User: Which surface of huntingtin does this 88-residue minibinder cover?

Target: KKEGPANKKERISYCQTIAETIISSNSFRNSSDFPKFLGIAVETFLLCCDDTEADVRMVADECLNKVIKALMDTHVARLQLELYKEIKKNGA

Starting binder: SNEILEILEQFFVILLIAQADEELAKKFGTMSLEEIMAFIRRKVAGNERARRILEKLLSMSGEELQAVGKGESPASEELKELIRVIKQ

Structure prediction before any mutation:
């Protein structure tokens, strides 16, 4: 496993591909249990928003916004509750 | 830094499992990432092939894991085997 500036590109790629994977799976995204699992995803992206590398922070912010937007139409009430719980913990 | 890359790798593998199996997705939704990884490692501890599959997936790039999730990788069948072992 690689770290720091040397693996910045890999951290960026993970953020982008994770977000794309979440967004592209209609059956998973529409599951009634998905909003709770999404809490883990939000927490993970928020952690990346504190990354030492500015490029990683910027991409993590973009990925978080994309995931939230894509899910709002499907799970608005449940998503709001789960995101509130996770965002409150990080102050973001 | 070290922890962020590892967390991203772990979460992506967990995400693929949750997308492939609804029962595990429901279970994982009640757990932290650390709890999920500990659960998976415990379930595969007695199965050397399953342990190797898990570590292989954890070493893959984001693009490779994306292909696994789409069923477009040789590792896609290994993911199914890993899930079977986890659920036993």
């Amino acid at each position: 496993k690689k770290e720091g500036p040397a693996n910045k590109k890999e951290r960026i790629s993970y953020c982008q591909t994770i977000a794309e994977t979440i967004i592209s799976s209609n059956s998973f995204r529409n599951s009634s249990d998905f909003p709770k699992f999404l809490g883990i995803a939000v927490e993970t992206f928020l952690l990346c928003c504190d990354d030492t590398e500015a490029d990683v922070r910027m991409v993590a912010d973009e990925c978080l916004n994309k995931v939230i937007k894509a899910l709002m139409d499907t799970h608005v009430a449940r998503l709001q509750l789960e995101l509130y719980k996770e965002i409150k913990k990080n102050g973001a | 830094s070290n922890e962020i890359l590892e967390i991203l790798e772990q979460f992506f593998v967990i995400l693929l499992i949750a997308q492939a199996d609804e029962e595990l997705a429901k279970k994982f939704g009640t757990m932290s990432l650390e709890e999920i990884m500990a659960f998976i490692r415990r379930k595969v501890a007695g199965n050397e092939r399953a342990r190797r599959i898990l570590e292989k997936l954890l070493s893959m790039s984001g693009e490779e894991l994306q292909a696994v999730g789409k069923g477009e990788s040789p590792a896609s069948e290994e993911l199914k085997e890993l899930i079977r072992v986890i659920k036993q």

Model: A mostly helical face, where target Tyr14, Ile18, Phe28, Phe37 and Ile40 form a hydrophobic patch bordered by polar residues. The binder lays its first helix across it. Every structure and outcome here is computed, and none has been measured.

User: Does binding gain anything from the binder substitution F11S?

Model: No, it's a predicted liability. Binder Phe11, in helix 1, nestles among target Ile18, Phe37, Ile40 and Ala41. Serine yields no reliable bound structure, probably because it is too small and polar for that site. The starting design remains the current lead.

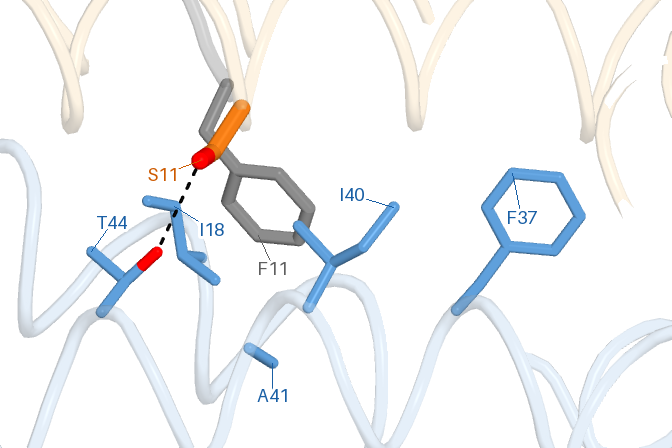
F11S, with the old side chain gray, the new one orange, and target Ile18, Phe37, Ile40, Ala41 and Thr44 blue. The close-ups each come from a single predicted structure, whose polar contacts are dashed; some don't hold up in repeat predictions, and the text doesn't count them.

User: True or false: with L65Y, the candidate binds less well than the current lead.

Model: True, far less well in the predictions. Binder Leu65, in helix 5, only grazes target Tyr14, and the candidate cannot be placed with confidence. There may be too little room for an aromatic ring.

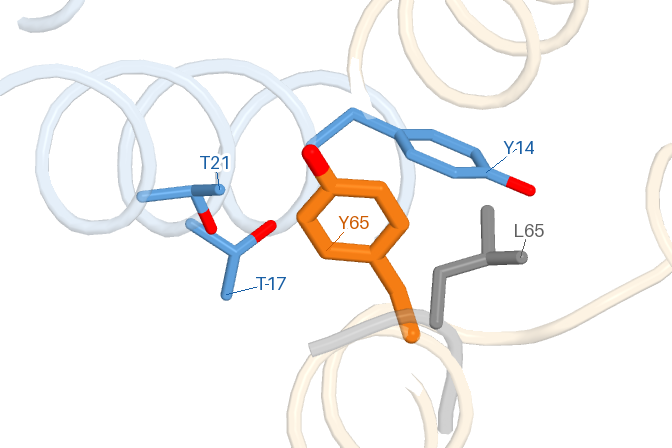
L65Y overlaid on the earlier pose, with target Tyr14, Thr17 and Thr21.

User: Should I expect L5M with F12Y to boost binding?

Model: No, expect a steep decline. In helix 1, binder Leu5 lies against target residues including Arg11 and Tyr14, while binder Phe12 covers target Tyr14, Thr17, Ile18 and Thr21. With flexible methionine and an added hydroxyl, no dependable complex emerges, though neither can be blamed alone.

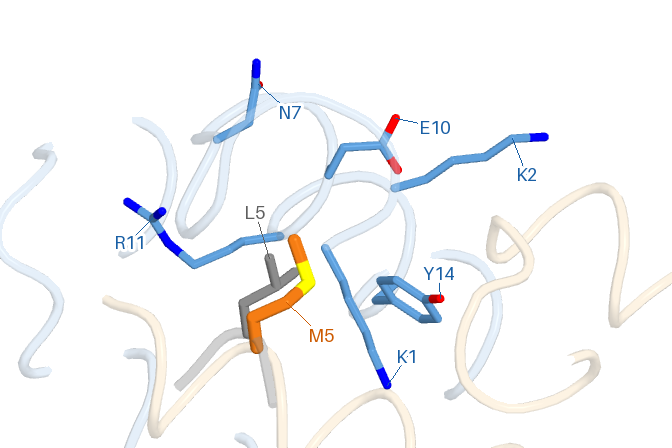
L5M beside target Asn7, Glu10, Arg11 and Tyr14.

User: Would you expect A25I to destabilise the complex?

Model: No, the modelled complex is greatly stabilised. Binder Ala25, in helix 2, has no consistent contact, whereas isoleucine reaches target Phe28 and Asp33. The larger side chain probably buries more of the hydrophobic patch. This candidate becomes the current lead.

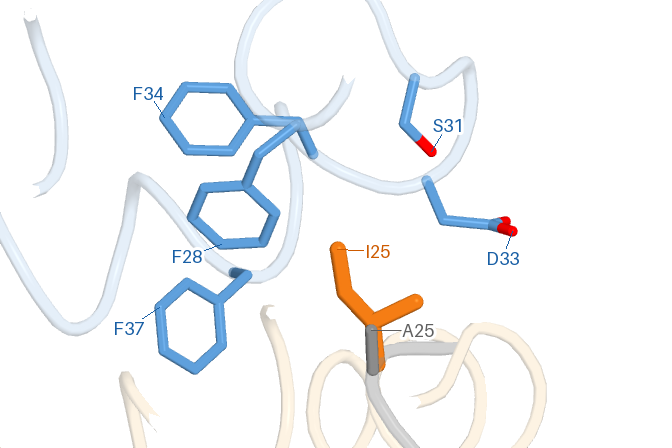
A25I with target Phe28, Ser31, Asp33, Phe34 and Phe37.

User: Any binding benefit from F12E plus E22W?

Model: None, the pair is a major predicted liability. Binder Phe12 gives way to a charge near target Ile18, and binder Glu22, a loop residue brushing target Asp33, becomes bulky. No credible pose results. Burying a carboxylate could be costly, but so could fitting the tryptophan.

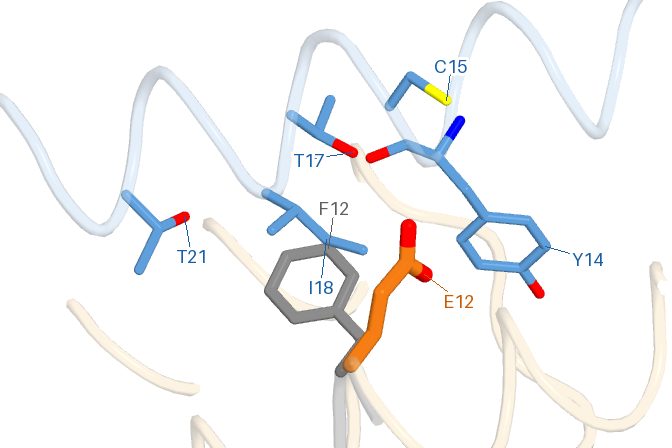
F12E overlaid on the earlier pose, with target Tyr14, Thr17, Ile18 and Thr21.

User: True or false: L8R with I25V weakens binding.

Model: True, predicted binding falls sharply. Binder Leu8, in helix 1, sits among target Arg11, Tyr14, Cys15 and Cys48, so arginine would bring like charges together. Valine may also shorten binder Ile25's reach toward target Phe28. The candidate's placement is too uncertain to show either effect.

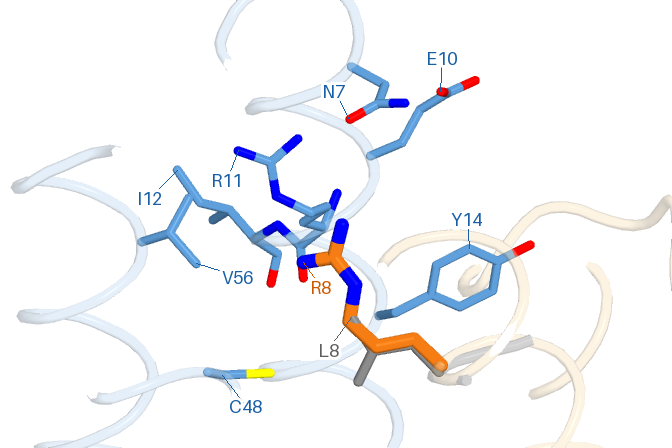
L8R overlaid on the earlier pose, with target Arg11, Tyr14 and Cys48.

User: Is L5F with F28I likely to boost binding?

Model: No, expect a large drop. Binder Phe5 meets target Asn7, Glu10, Arg11 and Tyr14, just as leucine does. In helix 2, binder Phe28 skims target Phe37 and Ile40, while its replacement rests on that same Phe37. These contacts don't explain the loss.

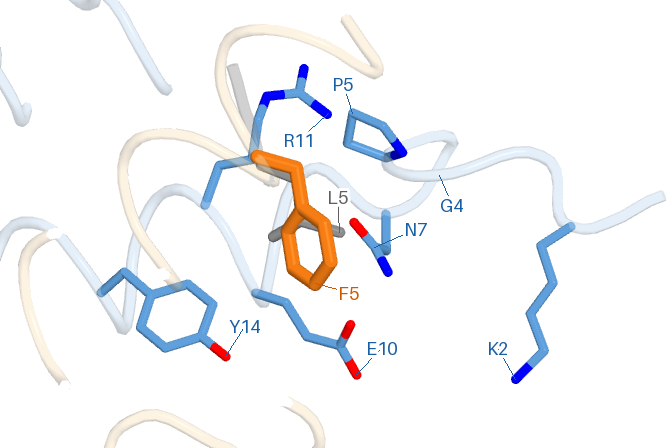
L5F beside target Asn7, Glu10, Arg11 and Tyr14.

User: Would E9Q with S59A destabilise the complex?

Model: No, it is predicted to be more stable. Binder Glu9, in helix 1, leans on target Tyr14, and neutral glutamine keeps that contact while adding a hydrogen bond. Binder position 59, in helix 4, has no lasting contact either way. The amide may help, but its effect isn't isolated. Both substitutions enter the current lead.

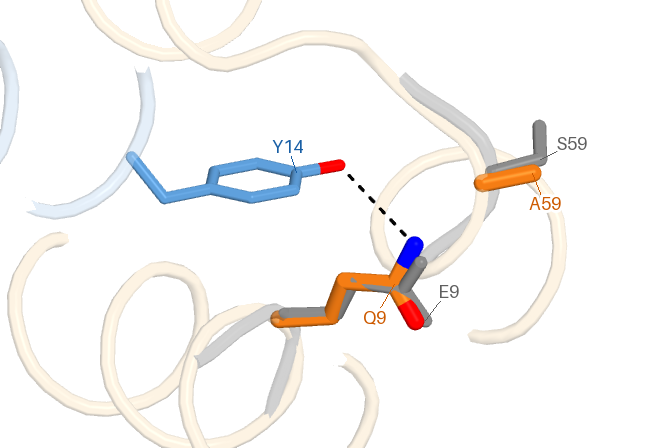
E9Q and S59A, with target Tyr14.

User: Is there any benefit from I7N with K26D?

Model: None, predicted binding suffers badly. Binder Ile7 touches target Leu47, binder Lys26 touches target Asp33, and the candidate finds no trustworthy fit. Asparagine plausibly sacrifices a hydrophobic contact, while aspartate may repel the target's carboxylate.

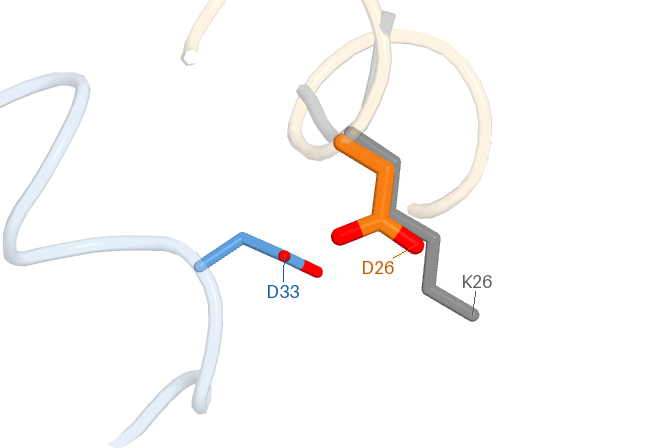
K26D overlaid on the earlier pose, with target Asp33.

User: True or false: F12R with F28L binds less well than the current lead.

Model: True, by a wide computed margin. Arginine puts a long, charged chain where binder Phe12 meets target Tyr14 and Ile18, and leucine replaces binder Phe28, which just brushes target Ile40. Without a reliable pose, the cause stays uncertain.

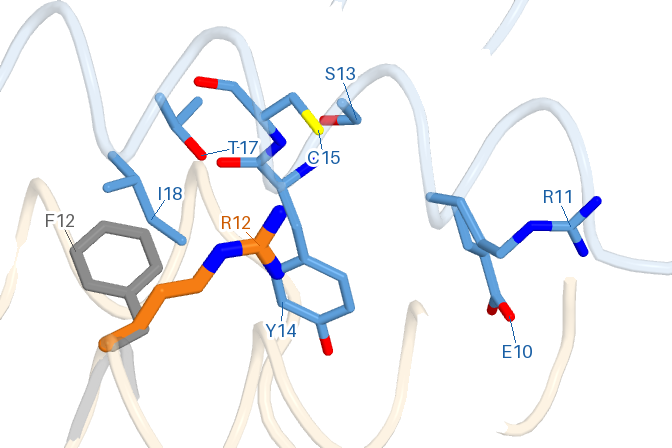
F12R overlaid on the earlier pose, with target Tyr14, Thr17 and Ile18.

User: Should I expect a boost from Q19F?

Model: No, expect weaker binding. Binder Gln19, in helix 1, hydrogen-bonds to the backbone of target Thr21 and touches target Phe28. Phenylalanine instead lies against target Thr21, Ile22 and Ser25, and binder Ala18 loses target Phe28. The new packing apparently doesn't repay those losses.

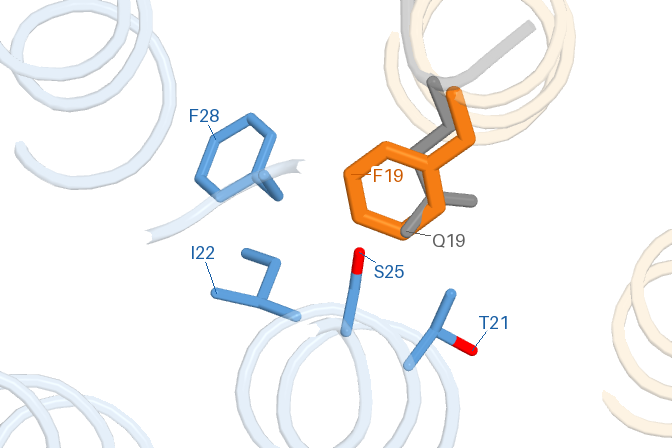
Q19F with target Thr21, Ile22, Ser25 and Phe28.

User: Would you expect F12A with I36S to destabilise the complex?

Model: No, stabilisation is predicted, and this becomes the current lead. Binder Ala12 only grazes target Tyr14 and Ile18, and binder position 36, in helix 3, gives up a faint touch on target Ile40. Elsewhere, binder Leu8 gains target Thr44, binder Gln19 settles against target Thr21, and binder Gly62 makes a backbone hydrogen bond to target Ser13, while binder Ile4 and Ile7 lose contacts. Removing the ring may let the binder reseat, though either substitution could be responsible.

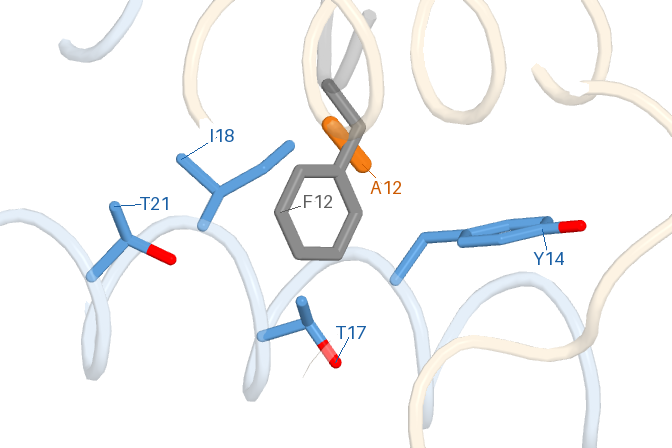
F12A with target Tyr14, Thr17, Ile18 and Thr21.

User: Does binding benefit from S61L with Q66N?

Model: No, they carry a heavy predicted cost. Binder Ser61, in a loop, lightly touches target Ser13 and Tyr14, and binder Gln66, in helix 5, hydrogen-bonds to target Thr17. No convincing complex forms. Leucine may crowd the loop, or the shorter amide may miss its partner.

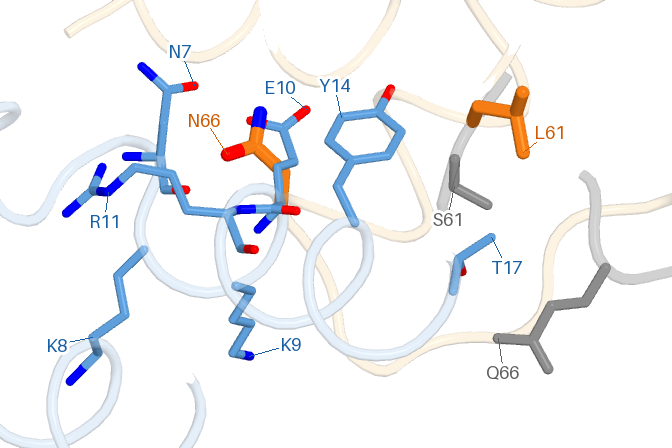
Q66N and S61L overlaid on the earlier pose, with target Glu10, Tyr14 and Thr17.

User: True or false: Q9W with Q19Y weakens binding.

Model: True, modelled binding is much weaker. Binder Gln9 rests on target Tyr14, and binder Gln19 on target Thr21 and Phe28. Large rings there leave the pose unresolved. That fits the Q19F result, though tryptophan may contribute too.

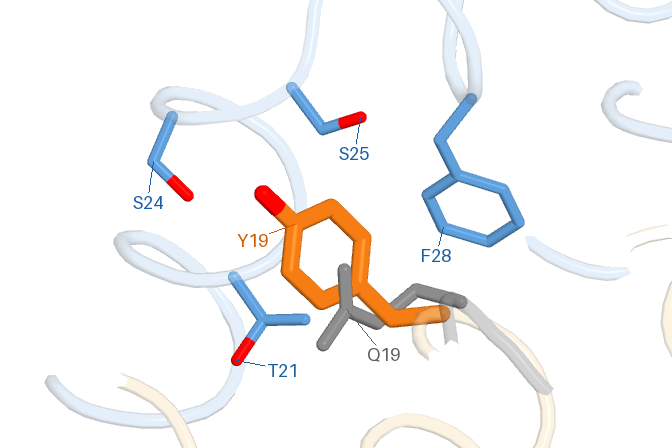
Q19Y overlaid on the earlier pose, with target Thr21, Ser24, Ser25 and Phe28.

User: Should A18G boost binding?

Model: No, expect a severe decline. Binder Ala18's methyl sits on target Phe37. Glycine loses that contact and the pose shifts, separating binder Asn2 from target Glu3 and binder Leu5 from target Asn7 and Arg11. Glycine's flexibility may also loosen helix 1.

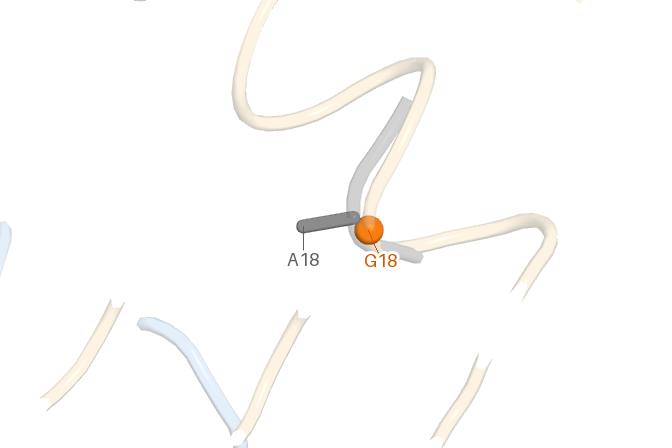
A18G, with the old binder overlaid on the new pose and no target residue near enough to draw.

User: Would L58F destabilise the complex?

Model: Yes, strongly, according to the predictions. Binder Leu58, in helix 4, hardly reaches target Tyr14, and phenylalanine makes no steady contact. So small a change doesn't explain the drop, though the ring might disturb the binder's own packing.

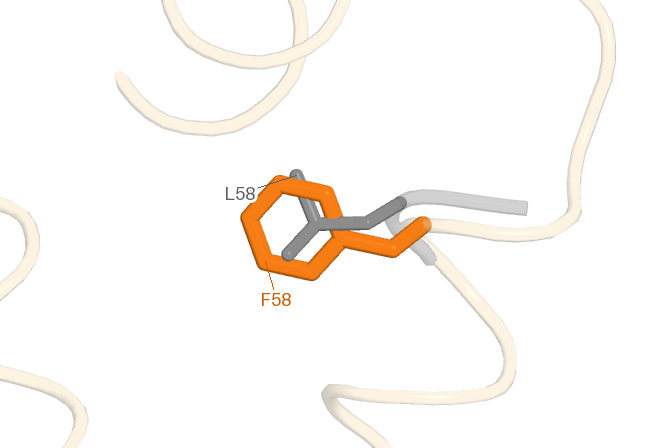
L58F, with no target residue near enough to draw.

User: Which design comes out best overall?

Model: The one carrying E9Q, F12A, A25I, I36S and S59A. Its interface is confidently modelled, and its predicted binding is far better than the starting design's.

Final binder: SNEILEILQQFAVILLIAQADEELIKKFGTMSLEESMAFIRRKVAGNERARRILEKLLAMSGEELQAVGKGESPASEELKELIRVIKQ

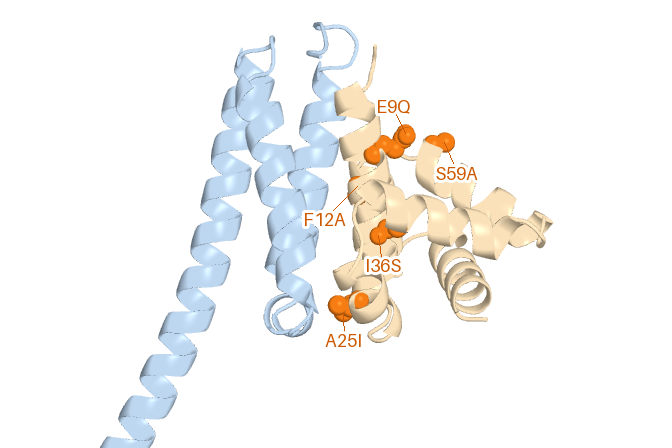
The final complex, with the target pale blue, the binder pale orange and the substituted side chains as orange spheres.

User: What does this target want from a binder?

Model: The predictions favor a hydrophobic face on helix 1: binder Leu5 and Leu8 around target Tyr14, and binder Phe11, Leu15 and Ala18 against target Phe37. Binder Ile25 extends that coverage to target Phe28, the only gain traced to a single substitution.

Around this core, they favor glutamines at binder positions 9, 19 and 66, lysine at 26 beside target Asp33, and hydrogen bonds from helix 5 to target Ser13 and Thr17. Alanine suits binder position 12, at least alongside Ser36. Much of this rests on paired substitutions or on contacts alone, so it is less certain.

They argue against serine at binder position 11, glycine at 18 and aromatic rings at 19, 58 or 65. More tentatively, avoid charges at 8 or 12 and an acidic side chain facing target Asp33.